Interviewer: A cysteine flanked by glycines marks this site on a PTS EIIB type-2 domain-containing protein from Bacillota.

The target sequence is: MLHIVTICGCGMGSSVILKMNAEKALKDLDIEARLEVSDITTGKGAARTADLVLIGRELAYLVQDIDKPIIQLTSFVNKQEIKDKLREYCEANGIKQKL

The starting minibinder, 92 residues long, is: SELAYIEEFLRMYALEAGIYDEKVRKDFVRKLKKLVSKRDVKKQVRPAADVMREFFSAMGDDDSDKELKIFAKPMLIFALAYADKMLALAAQ

Backbone model:
């Protein structure tokens, strides 16, 4: 099971949306994952224990020194981008998508 | 000031939403700041969702009205919560 951390800068104002869009993408791709929601304050610590980090491009500097896969998103509202980047990651890393 | 704190929150929100063009971002922030400053979250959900539809559709996003309202409500609540927190800290 993948442990995915999402990092947002606007607290629950943006994290609800990113979480909803990421959960839908994971379901559509049949990827078994645990999604942990985090913010600027706690996200770097959470990222150290994650398998994969989803973070907005403007915040990526926060995780530059973390030795974990980072998916940079241009927009937390872009469902297709999130889905495409998750698919690409799983394919590149040999992670099976379940039906 | 309250408006300045609301503006600060909305600038970060806009960047995370992918509004990278400065002129477009300033316009988005200006329109939403006007709605947030009214402090009546329930009344402002629909107008805020309409602003979000305008700017997100120009980016190629086709969110439904239901999704946009789900986006708008937490944005309004947390922009006001941020401004209230910063005003309280400034009053110390």
């Amino acid at each position: 099971m993948l442990h995915i951390v999402t990092i947002c800068g606007c607290g629950m104002g943006s994290s609800v949306i990113l979480k909803m869009n990421a959960e839908k993408a994971l379901k559509d791709l049949d990827i078994e994952a645990r999604l942990e929601v985090s913010d600027i304050t706690t996200g770097k610590g959470a990222a150290r224990t994650a398998d994969l980090v989803l973070i907005g491009r403007e915040l990526a500097y926060l995780v530059q020194d973390i030795d974990k896969p980072i998916i940079q998103l241009t927009s937390f509202v872009n469902k297709q981008e999130i889905k495409d980047k998750l698919r690409e990651y799983c394919e590149a890393n040999g992670i099976k998508q379940k039906l | 000031s309250e408006l300045a704190y609301i503006e600060e929150f909305l600038r970060m929100y806009a960047l995370e939403a992918g509004i990278y063009d400065e002129k477009v971002r300033k316009d988005f922030v200006r329109k939403l700041k006007k709605l947030v400053s009214k402090r009546d979250v329930k009344k402002q959900v629909r107008p805020a969702a309409d602003v979000m539809r305008e700017f997100f559709s120009a980016m190629g996003d086709d969110d439904s009205d239901k999704e946009l309202k789900i986006f708008a409500k937490p944005m309004l609540i947390f922009a006001l919560a941020y401004a209230d927190k910063m005003l309280a800290l400034a009053a110390q």

How should I read the variants?

Designer: Every structure and outcome here is a computed prediction, untested by experiment. Each variant alters the binder and is compared with the parent, the best design so far.

Interviewer: I only have budget for variants predicted to improve binding. Does Glu16 to Asn qualify?

Designer: It doesn't; predicted binding goes down. Glu16 hydrogen-bonds to the target's Ser14 and the backbone of Gly9, Cys10 and Phe76. Asn leaves no reliable pose, perhaps because a shorter, neutral side chain suits the cysteine loop less well than a carboxylate.

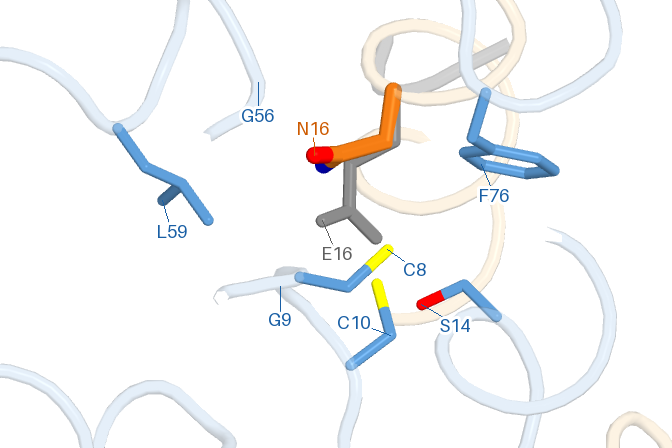
Glu16 to Asn, with the old side chain gray, the new one orange, and target residues including Gly9, Cys10 and Ser14 blue. Dashes in these pictures mark polar contacts in a single prediction; the description keeps to bonds found in a majority of the models.

Interviewer: Label Phe9 to Tyr with Tyr20 to His as gain, loss or neutral for binding.

Designer: A predicted gain, and this becomes the parent. Tyr9 still touches the target's Cys10 and adds a hydrogen bond to its backbone. His20 keeps the bond to the target's Thr74 backbone and trades packing for a hydrogen bond with Arg57. Either replacement could be responsible, and the gain comes despite Glu16 losing its bond to target Ser14.

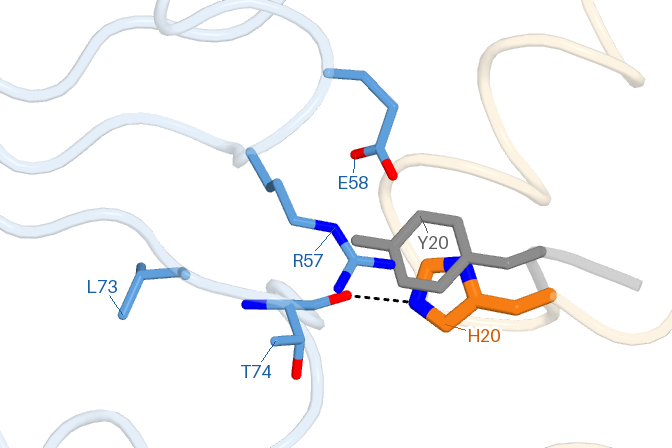
Tyr20 to His, beside target Arg57, Glu58 and Thr74.

Interviewer: Tell me whether Phe56 to Gln affects binding.

Designer: It seems to: modelled binding weakens sharply. Phe56, in the binder's third helix, rests against the target's Val77. With Gln the placement becomes uncertain, suggesting that a polar amide covers this valine poorly.

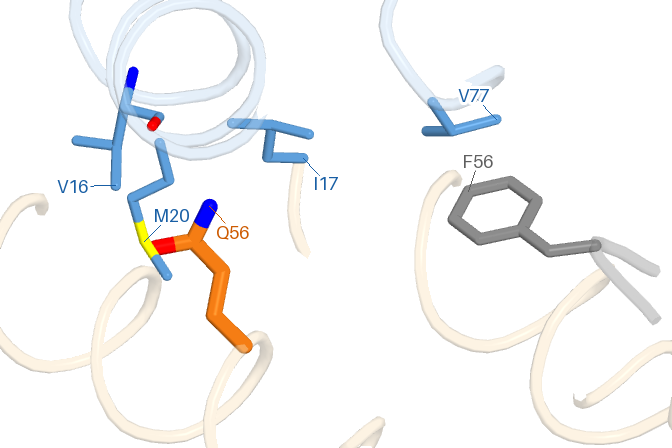
Phe56 to Gln, laid onto the parent's pose, near target Ile17, Met20 and Val77.

Interviewer: Does His20 to Tyr with Pro74 to Asn qualify for my budget?

Designer: It doesn't; predicted binding falls steeply. Tyr20 gives up the hydrogen bond to target Arg57 for packing. Asn74, in the fourth helix, contacts target Val16, which proline only grazes, while binder Tyr13 loses the target's Cys10 and Gly13. The two replacements' effects can't be separated.

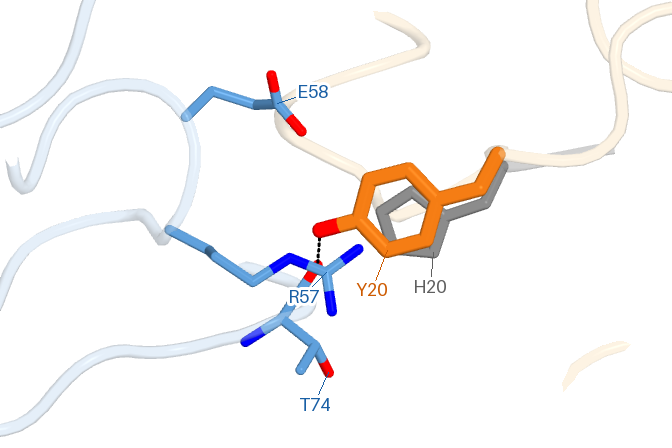
His20 to Tyr, with target Arg57, Glu58 and Thr74.

Interviewer: Is Gly18 to Gln a gain, a loss or neutral?

Designer: A large predicted loss. Gly18 lies in the loop after the first helix, just brushing the target's Thr74 and Ser75, and Gln yields no dependable pose. Such light contacts explain little; the turn may need glycine's small size or backbone freedom.

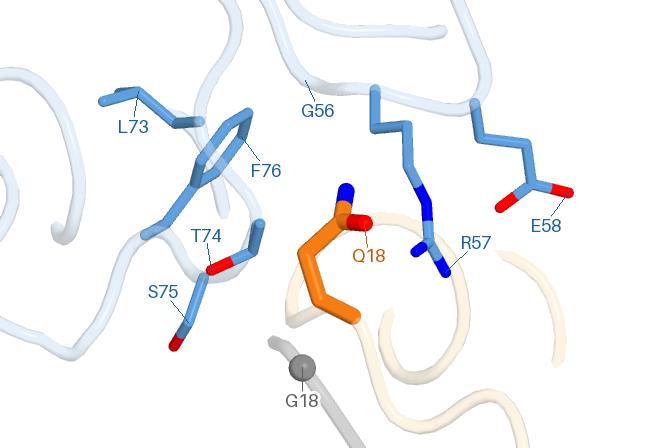
Gly18 to Gln, near target Thr74, Ser75 and Phe76.

Interviewer: Does Phe71 to Asp affect binding?

Designer: It seems to: computed binding is much weaker. Phe71 extends from the fourth helix onto the target's Ile17 and Met20. Asp gives no convincing complex, probably because it puts a charge against a hydrophobic patch.

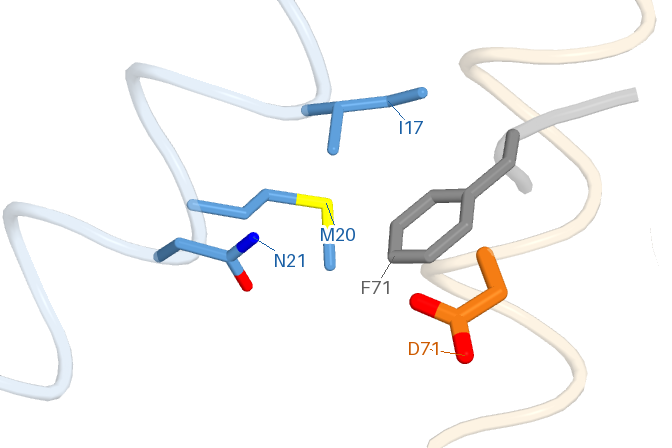
Phe71 to Asp, laid onto the parent's pose, with target Ile17, Met20 and Asn21.

Interviewer: Would Phe56 to Leu earn a place in my budget?

Designer: No; expected binding drops a long way. Leu still touches target Val77, but binder Asp61 loses that valine and binder Tyr13 loses target Gly13. Hydrophobicity alone seems insufficient, so the ring's size or shape may matter.

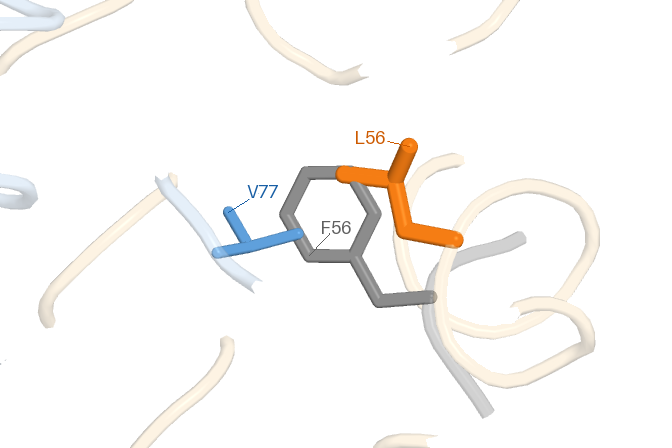
Phe56 to Leu, beside target Val77.

Interviewer: How would you label Leu15 to Tyr?

Designer: A predicted loss. Both side chains lie against the target's Glu58. With Tyr, however, binder Glu16 sits close to that like charge, and His20 loses its bond to target Thr74. The bulkier ring may shift the first helix unfavorably.

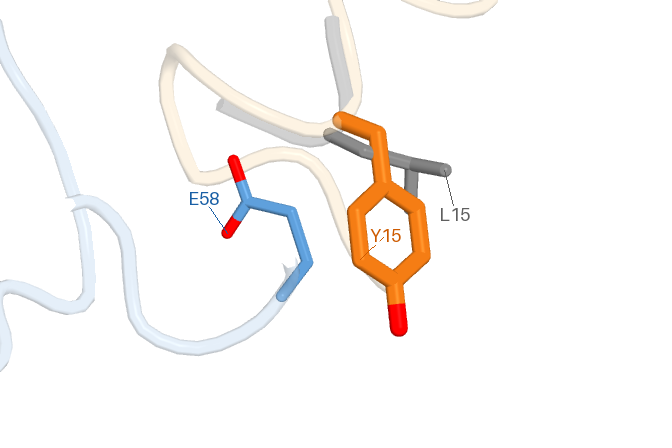
Leu15 to Tyr, beside target Glu58.

Interviewer: Tell me whether Glu16 to His changes binding.

Designer: It appears to: predicted binding weakens greatly. The parent's Glu16 bonds to the backbone of target Gly9 and Phe76, whereas the His variant can't be placed reliably. A mostly neutral ring is presumably a poor substitute for a carboxylate among backbone amides.

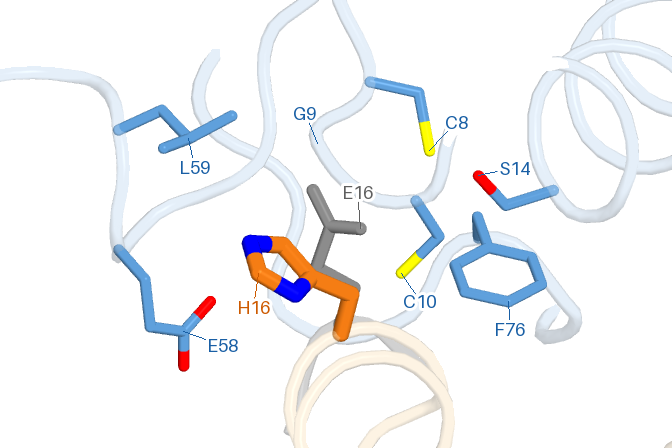
Glu16 to His, with target Gly9, Cys10, Ser14 and Phe76.

Interviewer: Does Phe56 to Glu qualify as an improvement?

Designer: It doesn't; modelled binding goes far down. The ring's contact with target Val77 gives way to an uncertain pose. Burying a charge is probably costly, though the loss shared by Gln, Leu and Glu is the large aromatic surface.

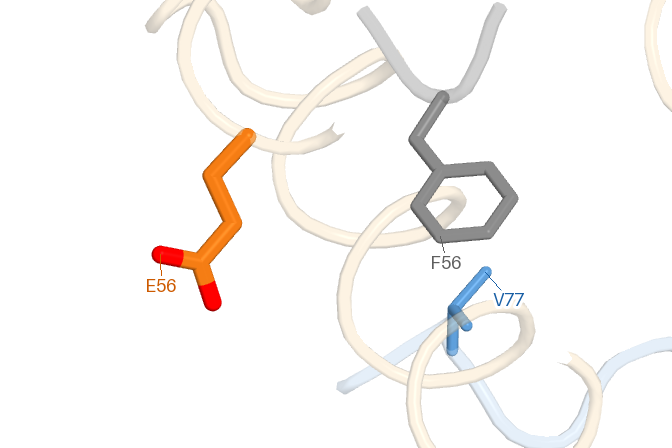
Phe56 to Glu, laid onto the parent's pose, next to target Val77.

Interviewer: Gain, loss or neutral for Met59 to Ile?

Designer: A heavy predicted loss. Met59, in the third helix, only skims the target's Ser75 and Val77, yet Ile leaves no trustworthy pose. The contacts don't explain this; branching near the backbone may disturb the helix or its packing.

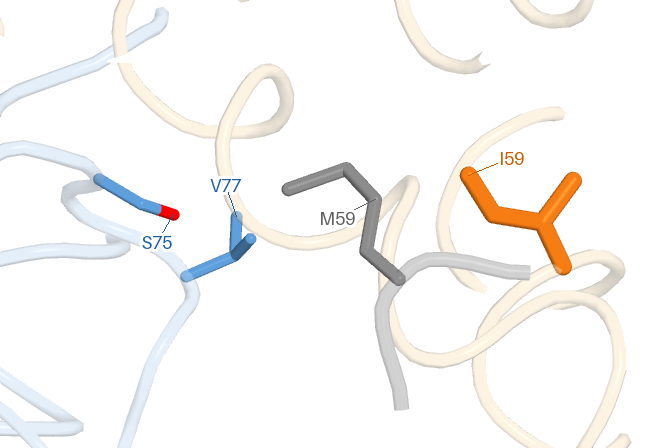
Met59 to Ile, laid onto the parent's pose, near target Ser75 and Val77.

Interviewer: Does Tyr9 to Leu make a difference?

Designer: It seems to: computed binding weakens. Tyr9 both touches target Cys10 and bonds to its backbone, while Leu contacts the target's Met12 instead. Binder Tyr13 picks up target Ser14, but that apparently doesn't repay the missing ring and hydroxyl.

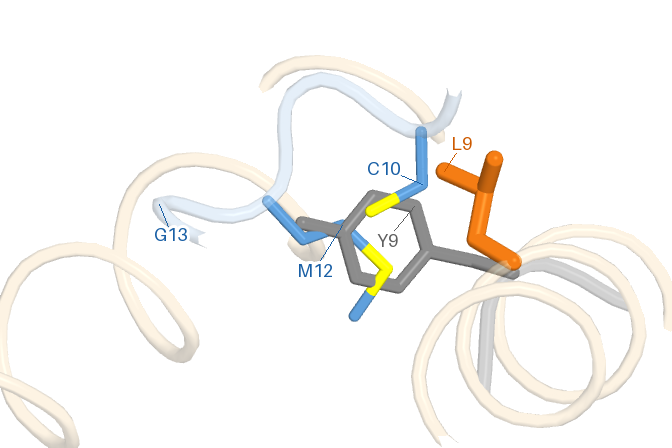
Tyr9 to Leu, with target Cys10, Met12 and Gly13.

Interviewer: Does Glu16 to Leu make my budget?

Designer: It doesn't; predicted binding drops severely. Leu's side chain can't reproduce the hydrogen bond to target Gly9, and no credible pose emerges. Together with Asn and His, this suggests the target's loop prefers a negative charge.

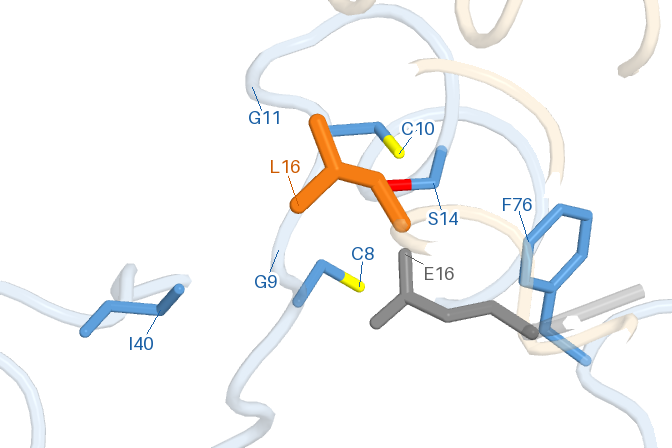
Glu16 to Leu, laid onto the parent's pose, near target Gly9, Cys10 and Phe76.

Interviewer: Label Ala17 to Leu as gain, loss or neutral.

Designer: A predicted gain, carried forward in the new parent. Leu keeps the backbone hydrogen bond to target Ser75 and packs against the target's Ile17 and Val77, where Ala touches Phe76. It plausibly fills hydrophobic space beyond a methyl group's reach. Glu16 also regains target Ser14 and binder Asp61 pairs with target Lys79, although binder Tyr13 and Ile70 each give up a packing partner.

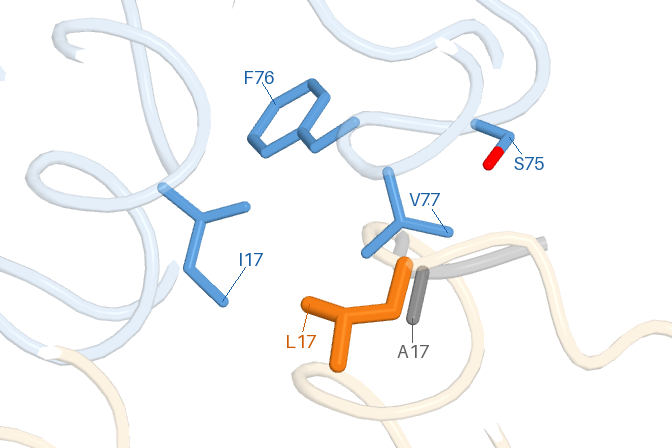
Ala17 to Leu, among target Ile17, Ser75, Phe76 and Val77.

Interviewer: Tell me whether Asp63 to Tyr affects binding.

Designer: It seems to: modelled binding improves, making this the parent. Asp63, in a binder loop, forms a salt bridge with target Lys79. Tyr instead lies against the target's Met20, Val77 and Lys79, hydrogen-bonding to Asn21 and the Val77 backbone. Binder Asp62 gains a backbone bond to that lysine, and His20 bonds to target Arg57. This network apparently outweighs the salt bridges lost from Asp63 and Asp61.

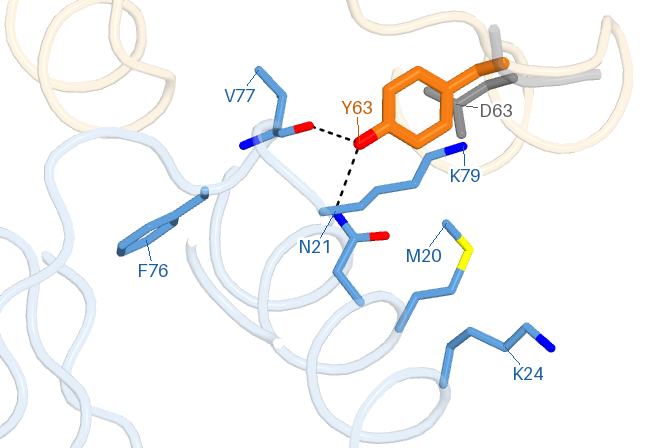
Asp63 to Tyr, among target Met20, Asn21, Val77 and Lys79.

Interviewer: Does Glu16 to Asp with Leu80 to Tyr qualify for the budget?

Designer: It doesn't; expected binding is far lower. Asp16 still bonds to the target's Gly9, Ser14 and Phe76, and neither residue at binder position 80 steadily touches the target. Elsewhere, His20, Pro74 and Phe78 lose contacts with target Arg57, Met12 and Gly11, respectively. The shorter acid might pull the binder out of position, or Tyr80 might disturb its fold.

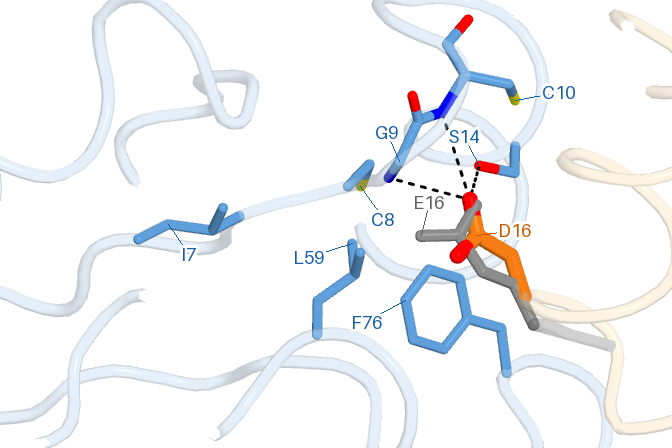
Glu16 to Asp, with target Gly9, Cys10, Ser14 and Phe76.

Interviewer: Which label fits Tyr63 to Gln?

Designer: A predicted loss. Gln hardly reaches the target's Val77 and Lys79 and lacks tyrosine's hydrogen bonds. Binder Met59 and Asp61 also slip off that valine, so the ring may help seat the surrounding loop.

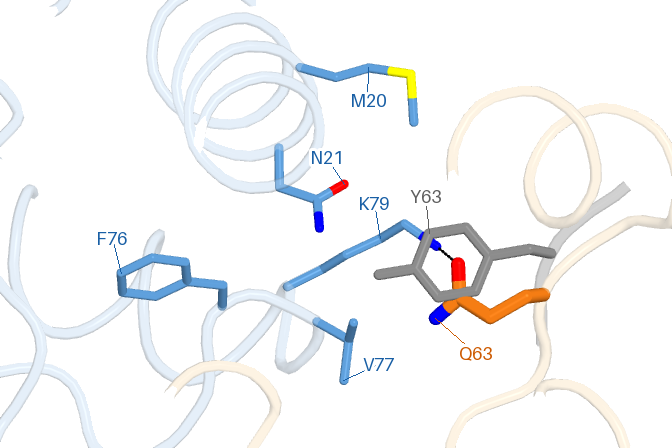
Tyr63 to Gln, near target Met20, Asn21, Val77 and Lys79.

Interviewer: Does His20 to Val with Tyr63 to Trp affect binding?

Designer: It appears to: computed binding weakens. Val20 loses the bonds to target Arg57 and Thr74 and merely grazes Glu58. Trp63 still covers target Val77 and Lys79, without tyrosine's hydrogen bonds or its contact with target Met20. Either replacement could account for the decline.

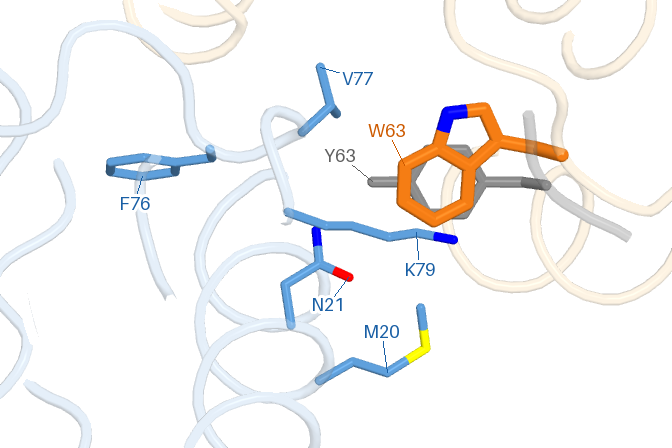
Tyr63 to Trp, beside target Met20, Asn21, Val77 and Lys79.

Interviewer: Does Glu67 to Arg qualify?

Designer: It doesn't; predicted binding is about flat, so the parent stays. Both side chains rest on target Met20, although with Arg, binder Tyr63 loses that methionine. The contact probably depends more on their carbon chains than their charge.

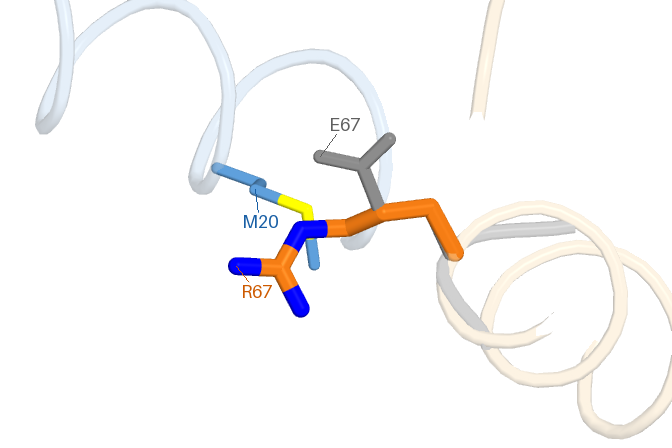
Glu67 to Arg, beside target Met20.

Interviewer: Which design comes out best overall?

Designer: The one carrying Phe9 to Tyr, Ala17 to Leu, Tyr20 to His and Asp63 to Tyr. It is predicted to bind far better than the start, with a confidently modelled interface.

Its sequence is: SELAYIEEYLRMYALELGIHDEKVRKDFVRKLKKLVSKRDVKKQVRPAADVMREFFSAMGDDYSDKELKIFAKPMLIFALAYADKMLALAAQ

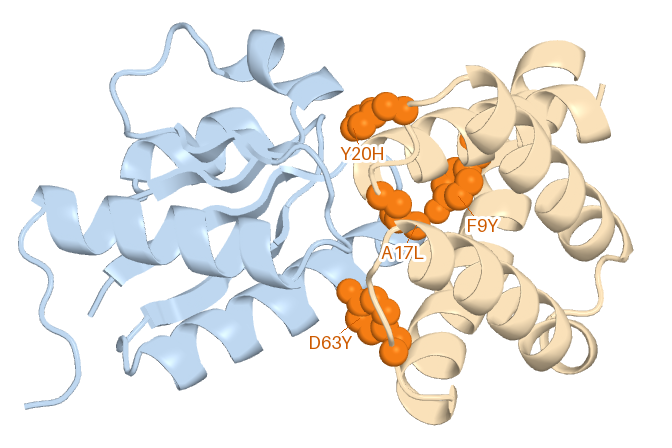
The whole final complex, with the target pale blue, the binder pale orange and side chains that differ from the start as orange spheres.

Interviewer: So what does this target want from a binder?

Designer: At the target's cysteine loop, the predictions favor hydrogen bonds to the backbone from the binder's Glu16 and Tyr9. Nearby they favor Leu15 over a bulkier ring, glycine at position 18, and possibly His20, which is never changed alone.

Over the target's Ile17, Met20 and Val77, they favor well-fitted hydrophobic side chains: the binder's Leu17, aromatic Phe56 and Phe71, unbranched Met59, and Tyr63, which combines packing with hydrogen bonds. Binder position 67 tolerates either charge.

They argue against removing the acid at position 16, putting polar groups in place of those phenylalanines, or treating hydrophobic residues at positions 56 and 59 as interchangeable.